The target is a helix-turn-helix type 11 domain-containing protein from Clostridium, possibly just one domain of it: MVYINSRCKKILEMLLNAEYYTSLKQITEELGVSKRSIYYDICKLNEWLTYYNVSELEIIRGKGIIISKKDKQKINMIVY

The starting binder is a nanobody, numbered sequentially along its chain: EVQLVESGGGLVQAGGSLRLSCVASGIILSKRVIAWYRQPPGNERDWVATILPDGTRYADSVKGRFTVSRDNAKNTLYLQMNSLEPEDTATYYCWDLKTEIWGQGTLVTVSS

Backbone model:
């Protein structure tokens, strides 16, 4: 099984609840961790998403991360 | 080519039970995330349940009454519906997360 740790779960929750891009600054401030740590967490999340055949998260320079409405629906069927 | 075919729908009295089938071809169900949805007359499709390789998930409205299972040898997904209510009246669909393909649906009518 591919496991997702509690910090990755918090990041995923932030992204699922957002209507617009979530900047890396917002994530670092919310979690109290470095950007380097967030990049590592995104890599782990992408392993998990790929296991479930969901699109990988992409960090958009100058904006951050957004999950499409379609992918949010897929993820919600898995985590709940 | 991927196909999902639902069957088992029909007319049933409130309080009754019904089992729906979703037969898959072109995919191996044991490795897929497949969901049951339903569309009540005049309404949008609502999520009902999901089967994953390692678990199941249910909407609150059906939890405890509906059970999803699969038969890997027949590549078939089942939805066991117990304690049916008139509000469960809908066309039921199965849906493959990866390909996003829907079945044609099977109609369930629950009479009071």
């Amino acid at each position: 099984m591919v496991y997702i740790n509690s910090r990755c779960k918090k990041i995923l929750e932030m992204l699922l609840n957002a209507e617009y891009y979530t900047s890396l600054k917002q994530i670092t401030e919310e979690l109290g961790v470095s950007k380097r740590s967030i990049y590592y967490d995104i890599c782990k999340l992408n392993e998990w998403l790929t296991y479930y055949n969901v699109s990988e998260l992409e960090i958009i320079r100058g904006k951050g991360i957004i999950i499409s409405k379609k992918d949010k629906q897929k993820i919600n069927m898995i985590v709940y | 080519e991927v196909q999902l075919v639902e069957s088992g729908g029909g007319l049933v009295q409130a309080g009754g039970s019904l089992r729906l089938s979703c037969v898959a071809s072109g995919i191996i169900l044991s490795k897929r995330v497949i969901a049951w949805y339903r569309q009540p007359p005049g309404n949008e499709r609502d999520w009902v349940a999901t089967i994953l390789p390692d678990g199941t998930r249910y909407a609150d409205s059906v939890k405890g009454r509906f059970t999803v299972s699969r038969d890997n040898a027949k590549n078939t997904l089942y939805l066991q519906m117990n304690s049916l209510e008139p509000e469960d009246t809908a066309t039921y669909y199965c849906w493959d997360l990866k390909t996003e393909i829907w079945g044609q649906g099977t109609l369930v009518t629950v009479s009071s």

The site combines the target's helical residues Y51, Y52, K70, D71, Q73, K74, M77 and I78 with loop residues M1, V2, N53, V54 and Y80. All structures and binding effects here are computed, not measured. Each design makes one substitution in the reference, the best binder so far, which is initially the starting sequence.

Problem. The binder's D54, in CDR2, rests against the target's M1. Is D54->A a gain or a loss for binding?

Solution. Seemingly a loss, by prediction. The model finds no reliable binding arrangement. Alanine removes the carboxylate, though the contact with M1 does little to explain why that matters.

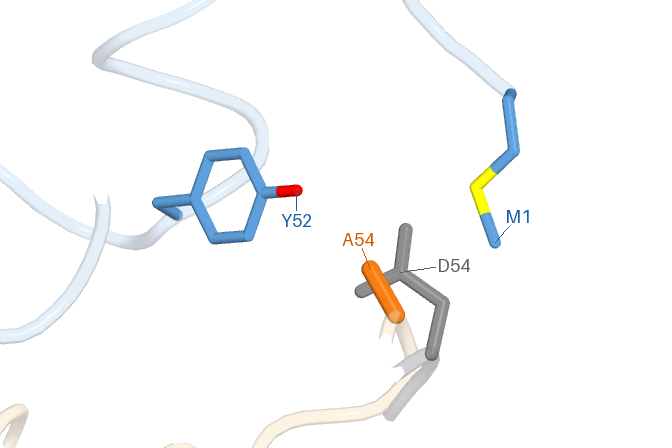
D54->A laid onto the reference pose near target M1 and Y52, with the old side chain gray, the new one orange and target residues blue. Here and below, any dashes link polar atoms that lie close in one sampled model; the text goes by what most predictions agree on, which may be fewer bonds.

Problem. Does D54->V, which puts a branched hydrocarbon in place of the acid touching target M1, leave binding intact?

Solution. No, it is predicted to impair binding, and again the pose is uncertain. Valine might seem a natural partner for methionine, but this position appears to favor aspartate's polarity or shape.

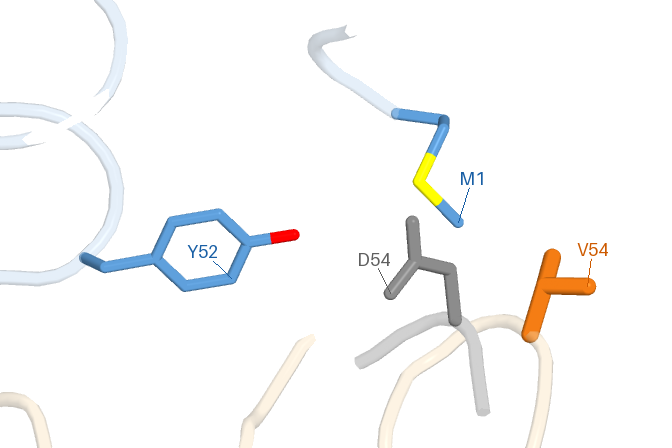
D54->V beside target M1 and Y52.

Problem. The binder's R57, in CDR2, hydrogen-bonds to the backbone of target I78 and lies against Y80. Does R57->K make a better or a worse binder?

Solution. Neither; predicted binding stays comparable, and the reference stands. Lysine only grazes target residues M77 through Y80. Keeping a long, positive side chain may be enough, even without the hydrogen bond.

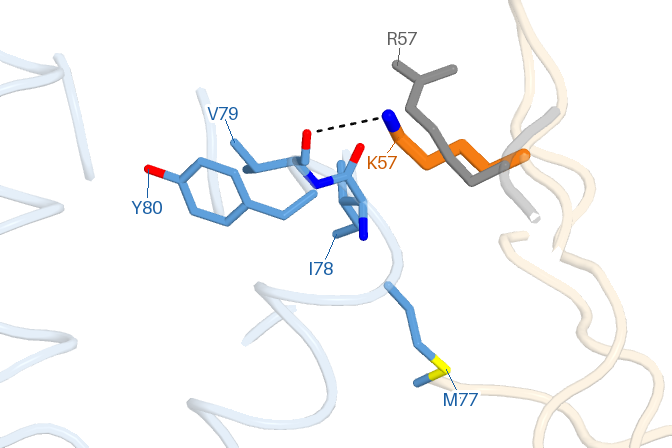
R57->K beside target M77, I78, V79 and Y80.

Problem. The binder's L97, in CDR3, leans on target K74. Would you call L97->D a gain or a loss?

Solution. A predicted loss, with no dependable pose. An acid beside lysine suggests a salt bridge, but lysine also has a hydrocarbon stem, and this spot probably needs nonpolar packing.

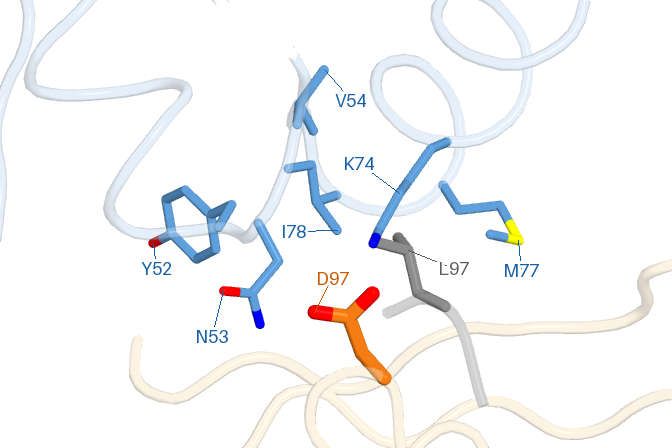
L97->D among target N53, K74, M77 and I78.

Problem. R57->M replaces the binder arginine that reaches target I78 and Y80 with an uncharged chain. Does binding survive intact?

Solution. No, computed binding suffers, and the binder cannot be placed with confidence. Since lysine is tolerated, positive charge or a polar tip seems to count for more than length alone.

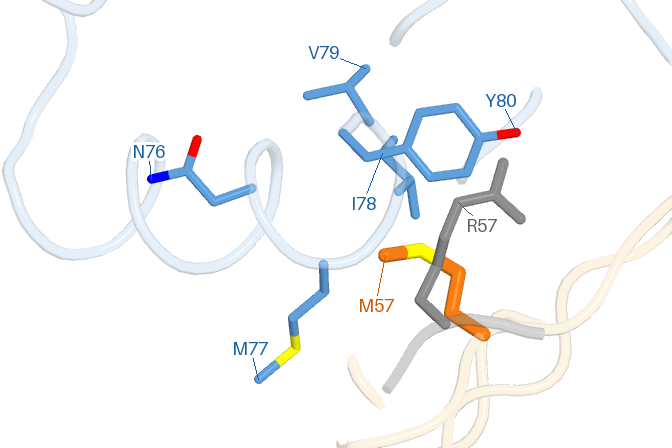
R57->M near target I78, V79 and Y80.

Problem. The binder's T50, in CDR2, just brushes target M77. Is the binder better or worse with T50->N?

Solution. Neither; it is predicted to be comparable, so threonine stays. Asparagine hydrogen-bonds to the backbone of M77, while binder W47 loses its packing on that residue. The two effects may cancel.

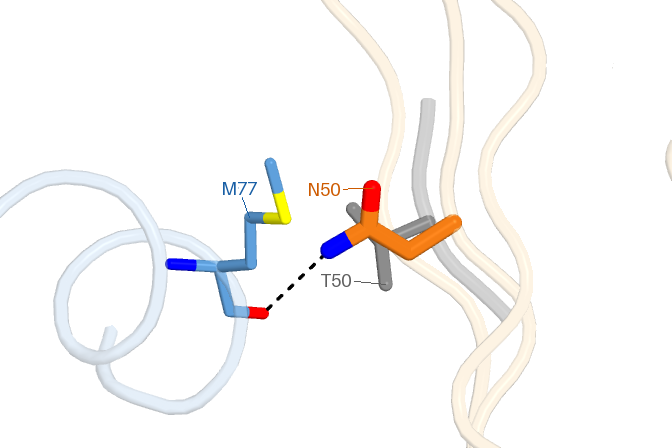
T50->N beside target M77.

Problem. T50->R swaps the same threonine, at the edge of target M77, for a long cation. Gain or loss?

Solution. The prediction points to a loss and offers no trustworthy pose. Arginine is probably too large, or too costly to bury, next to the methionine.

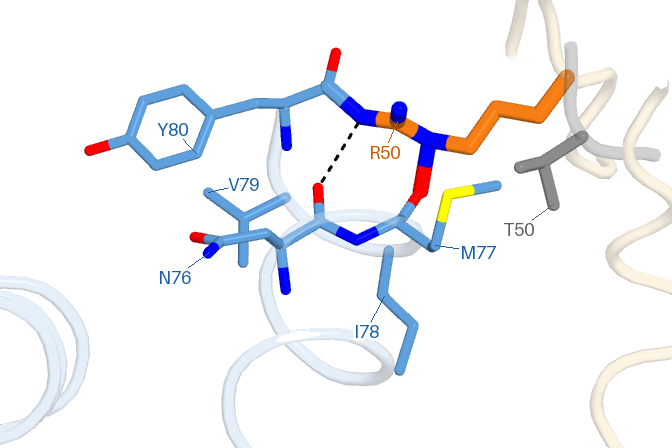
T50->R near target N76, M77 and I78.

Problem. L97->F puts an aromatic ring where the binder's leucine meets target K74. Does it leave binding intact?

Solution. Yes, and it improves predicted binding, making this the new reference. Phenylalanine packs against target K74, M77 and I78, and its backbone hydrogen-bonds to K74. Binder V33 now engages target N53 and binder W47 reaches Y80, although R57, W95 and K98 each give up a contact. The ring likely fills a nonpolar hollow more completely than leucine.

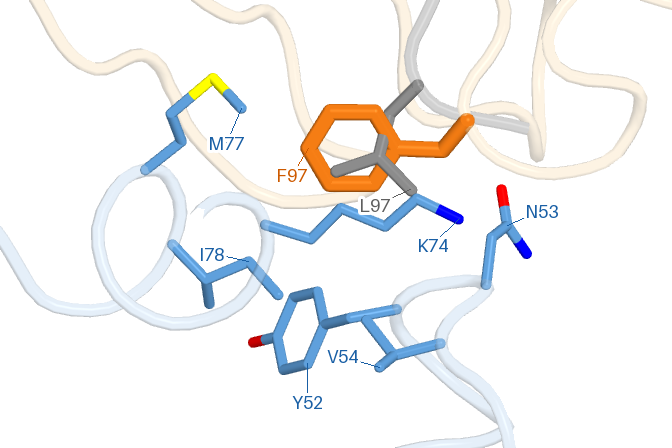
L97->F among target K74, M77 and I78.

Problem. The binder's V33, in CDR1, touches target Y52 and N53 and hydrogen-bonds to N53 through its backbone. Does V33->S yield a better or a worse binder?

Solution. A far better binder, as modelled, and it becomes the reference. Serine keeps the backbone bond and adds hydrogen bonds to N53 and to the backbone of target Y52. Binder F97 also gains contact with N53. A small hydroxyl seems to satisfy polar groups that valine can only cover.

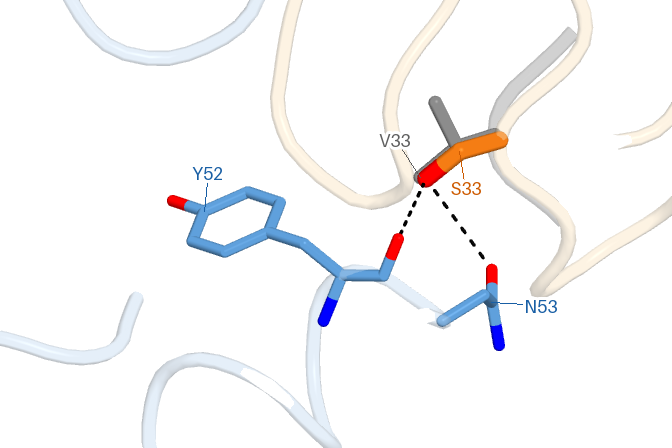
V33->S beside target Y52 and N53.

Problem. The binder's S33 now bonds with target N53 and the Y52 backbone. Is S33->D a gain or a loss?

Solution. A large predicted loss, with no convincing pose. Aspartate is bigger and charged, and it cannot ordinarily donate a hydrogen bond to a backbone carbonyl, which may be what this position requires.

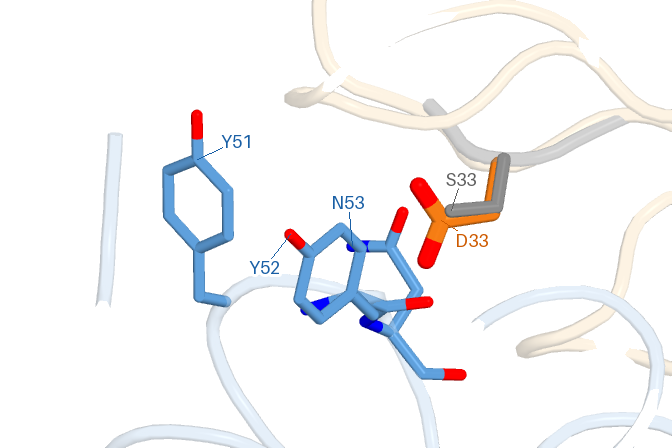
S33->D laid onto the reference pose near target Y51, Y52 and N53.

Problem. In the current reference, binder F97 touches target N53, V54, K74, M77 and I78. With S33 in place, does F97->L leave binding intact?

Solution. No, the reversal is expected to weaken it. Leucine holds on to K74 and M77 but misses the other three, and new contacts from binder A35, W95 and K98 apparently do not compensate. The ring's reach seems to matter with either valine or serine at binder position 33.

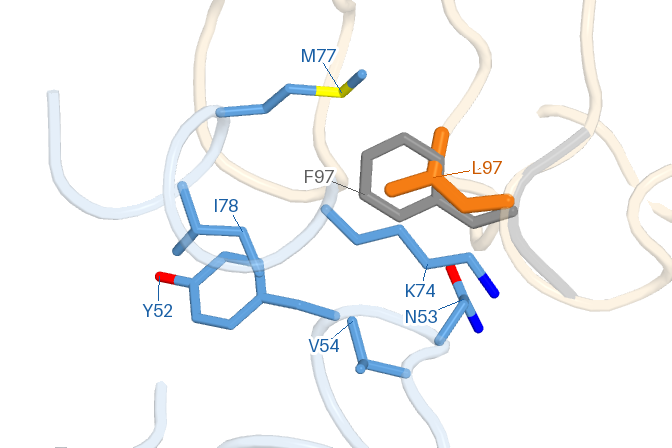
F97->L among target N53, V54, K74, M77 and I78.

Problem. S33->N offers an amide in place of the binder hydroxyl that bonds to target Y52 and N53. Better or worse?

Solution. A worse binder, by prediction. Asparagine keeps the bond to the Y52 backbone, but both it and binder F97 lose hold of N53. Polarity alone seems insufficient, and serine's small size probably lets the surfaces close together.

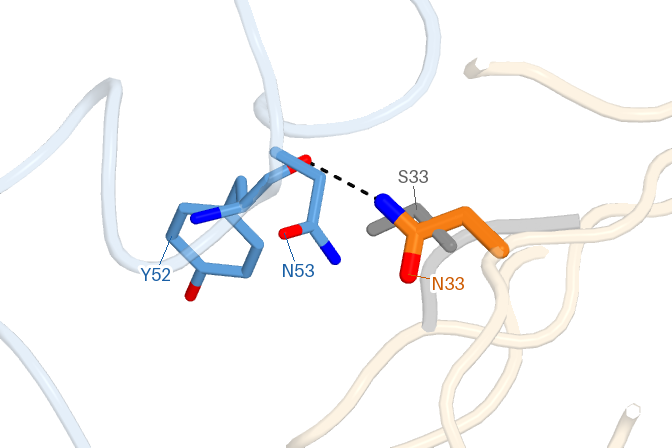
S33->N beside target Y52 and N53.

Problem. The binder's K31, in CDR1, makes only glancing contact with target N53. Is K31->R a gain or a loss?

Solution. Seemingly neither; the prediction is a wash, and lysine stays. Arginine is just as peripheral. Binder W47 and D60 lose their contacts with target Y80 at no evident cost, suggesting that these are dispensable.

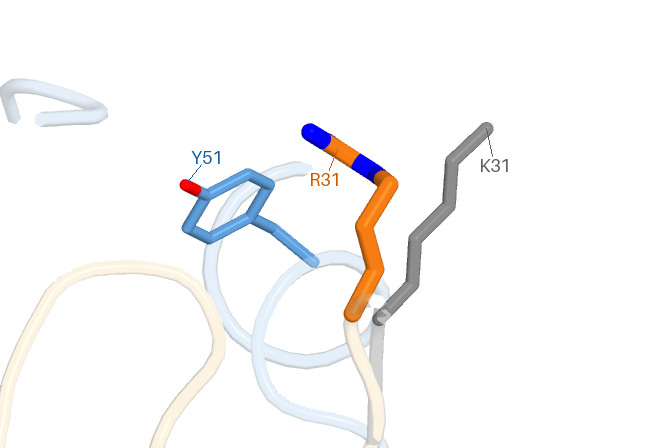
K31->R near target Y51.

Problem. The binder's L52, in CDR2, nestles against target Y52 and I78. Does L52->H preserve binding?

Solution. No, predicted binding falls sharply. Histidine still touches both residues and adds a hydrogen bond to the backbone of target M77. However, binder S33 loses a bond to N53, binder P53 leaves target Y52, and W47 leaves Y80. A rigid, polar ring probably fits this greasy spot poorly and unsettles its neighbors.

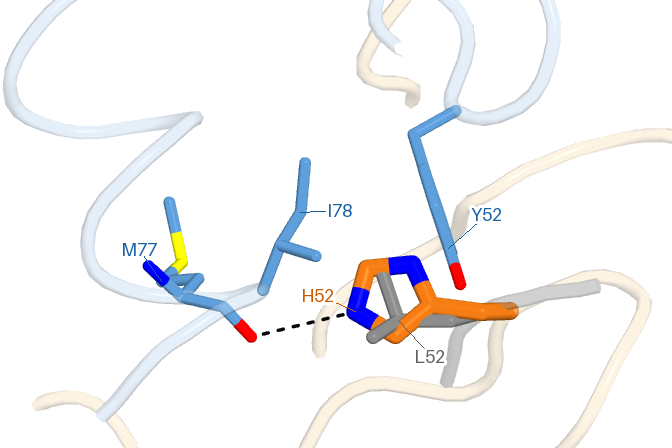
L52->H among target Y52, M77 and I78.

Problem. The binder's R32, in CDR1, lies at the fringe of target N53. Does R32->Y make it a better or a worse binder?

Solution. Neither; computed binding is comparable, and the reference is unchanged. Tyrosine also only skims N53, which likely explains why such different chemistry matters so little.

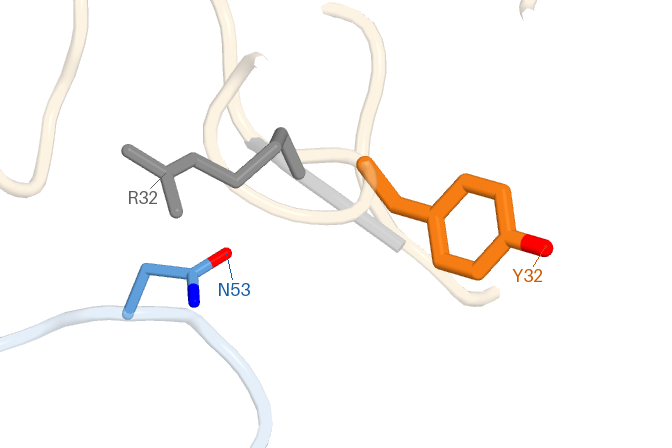
R32->Y near target N53.

Problem. Binder D54 now lies against target Y51 and Y52, hydrogen-bonding to the latter. D54->E lengthens it by one carbon. Gain or loss?

Solution. A predicted loss. Glutamate hydrogen-bonds to both tyrosines and touches target M1, while binder W47 and D60 let go of Y80. Comparable designs also shed those Y80 contacts, so the contacts give no clear explanation. Taken with alanine and valine, this suggests that both aspartate's charge and its short reach matter.

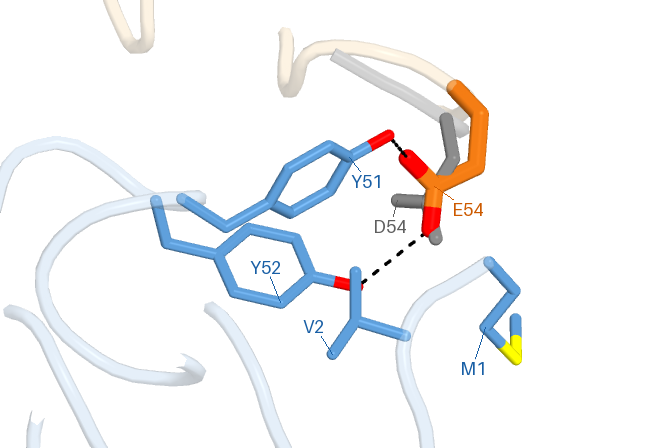
D54->E among target M1, V2, Y51 and Y52.

Problem. Binder T50 now packs directly against target M77. Is binding left intact by T50->M?

Solution. No, it is modelled as weaker. Methionine still contacts M77, and the Y80 contacts of binder W47 and D60 again disappear. As with arginine, a long side chain may be more than this space accepts.

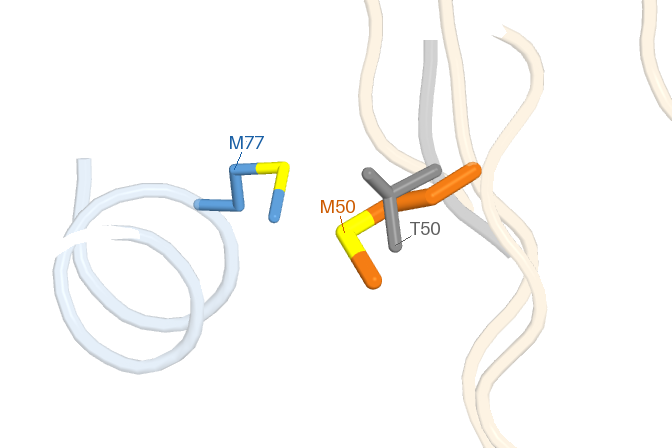
T50->M beside target M77.

Problem. The binder's Y58, in CDR2, has only a faint contact with target Y80. Is the binder better or worse after Y58->R?

Solution. Neither; predicted binding is much the same, so tyrosine stays. Arginine finds no lasting partner on the target, and binder W47 and D60 release Y80. This edge of the site appears to contribute little.

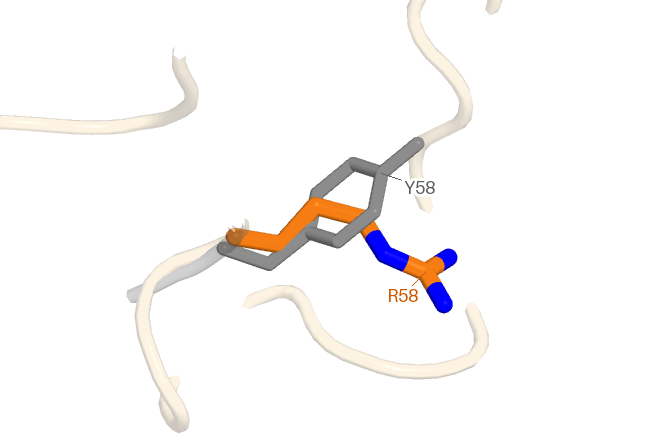
Y58->R, with no target residue close enough to be drawn.

Problem. T50->V exchanges a hydroxyl for a methyl where the binder presses on target M77. Is that a gain or a loss?

Solution. Seemingly a gain, by prediction, and the substitution is kept. Valine maintains the contact, and binder A35 joins it against M77. It has nearly threonine's shape, so it likely makes the pocket more nonpolar without crowding it.

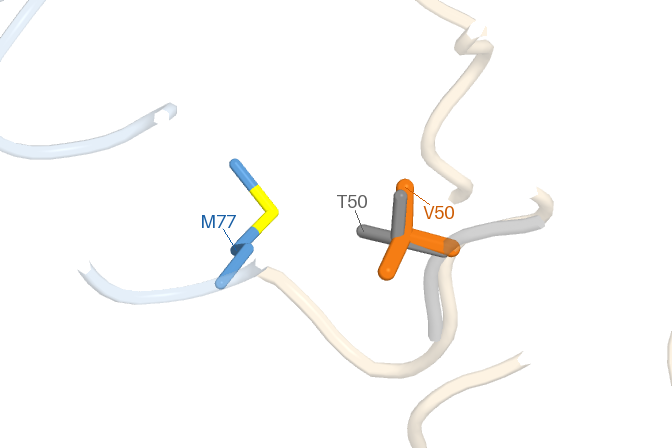
T50->V beside target M77.

The best design overall carries V33->S, T50->V and L97->F. It has a confidently modelled interface and is predicted to bind far better than the starting nanobody: EVQLVESGGGLVQAGGSLRLSCVASGIILSKRSIAWYRQPPGNERDWVAVILPDGTRYADSVKGRFTVSRDNAKNTLYLQMNSLEPEDTATYYCWDFKTEIWGQGTLVTVSS

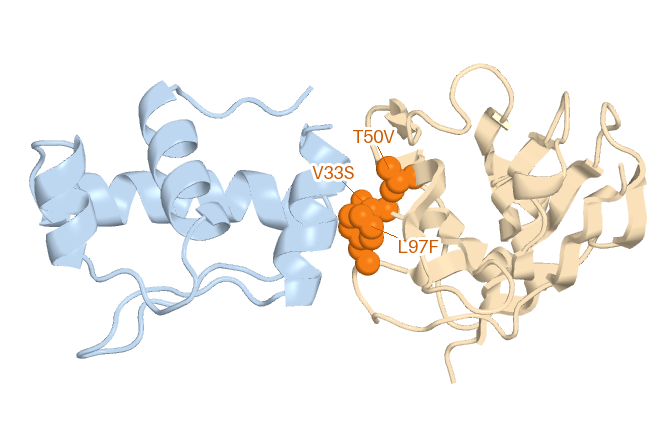
The final complex, with the target pale blue, the binder pale orange and the side chains that differ from the start shown as orange spheres.

The predictions favor a close nonpolar fit around the target's M77 and I78. On the binder, that means an aromatic ring at 97, compact valine at 50 and leucine at 52, with A35, Y37 and W47 also surrounding M77. They disfavor an acid at 97, long side chains at 50 and histidine at 52.

Along the target's Y51, Y52 and N53, they favor short polar side chains: serine at binder position 33 and aspartate at 54. Larger polar replacements and hydrocarbons fare worse at both. Binder position 57 appears to want a positive residue. Binder W95 packs against target K74, and E100 forms salt bridges with K70 and K74 despite the nearby acid D71, though neither binder residue is varied here.

Binder positions 31, 32 and 58 tolerate the substitutions tried. Extra hydrogen bonds are no guarantee of stronger predicted binding, and they seem to help only when the side chain also fits its space.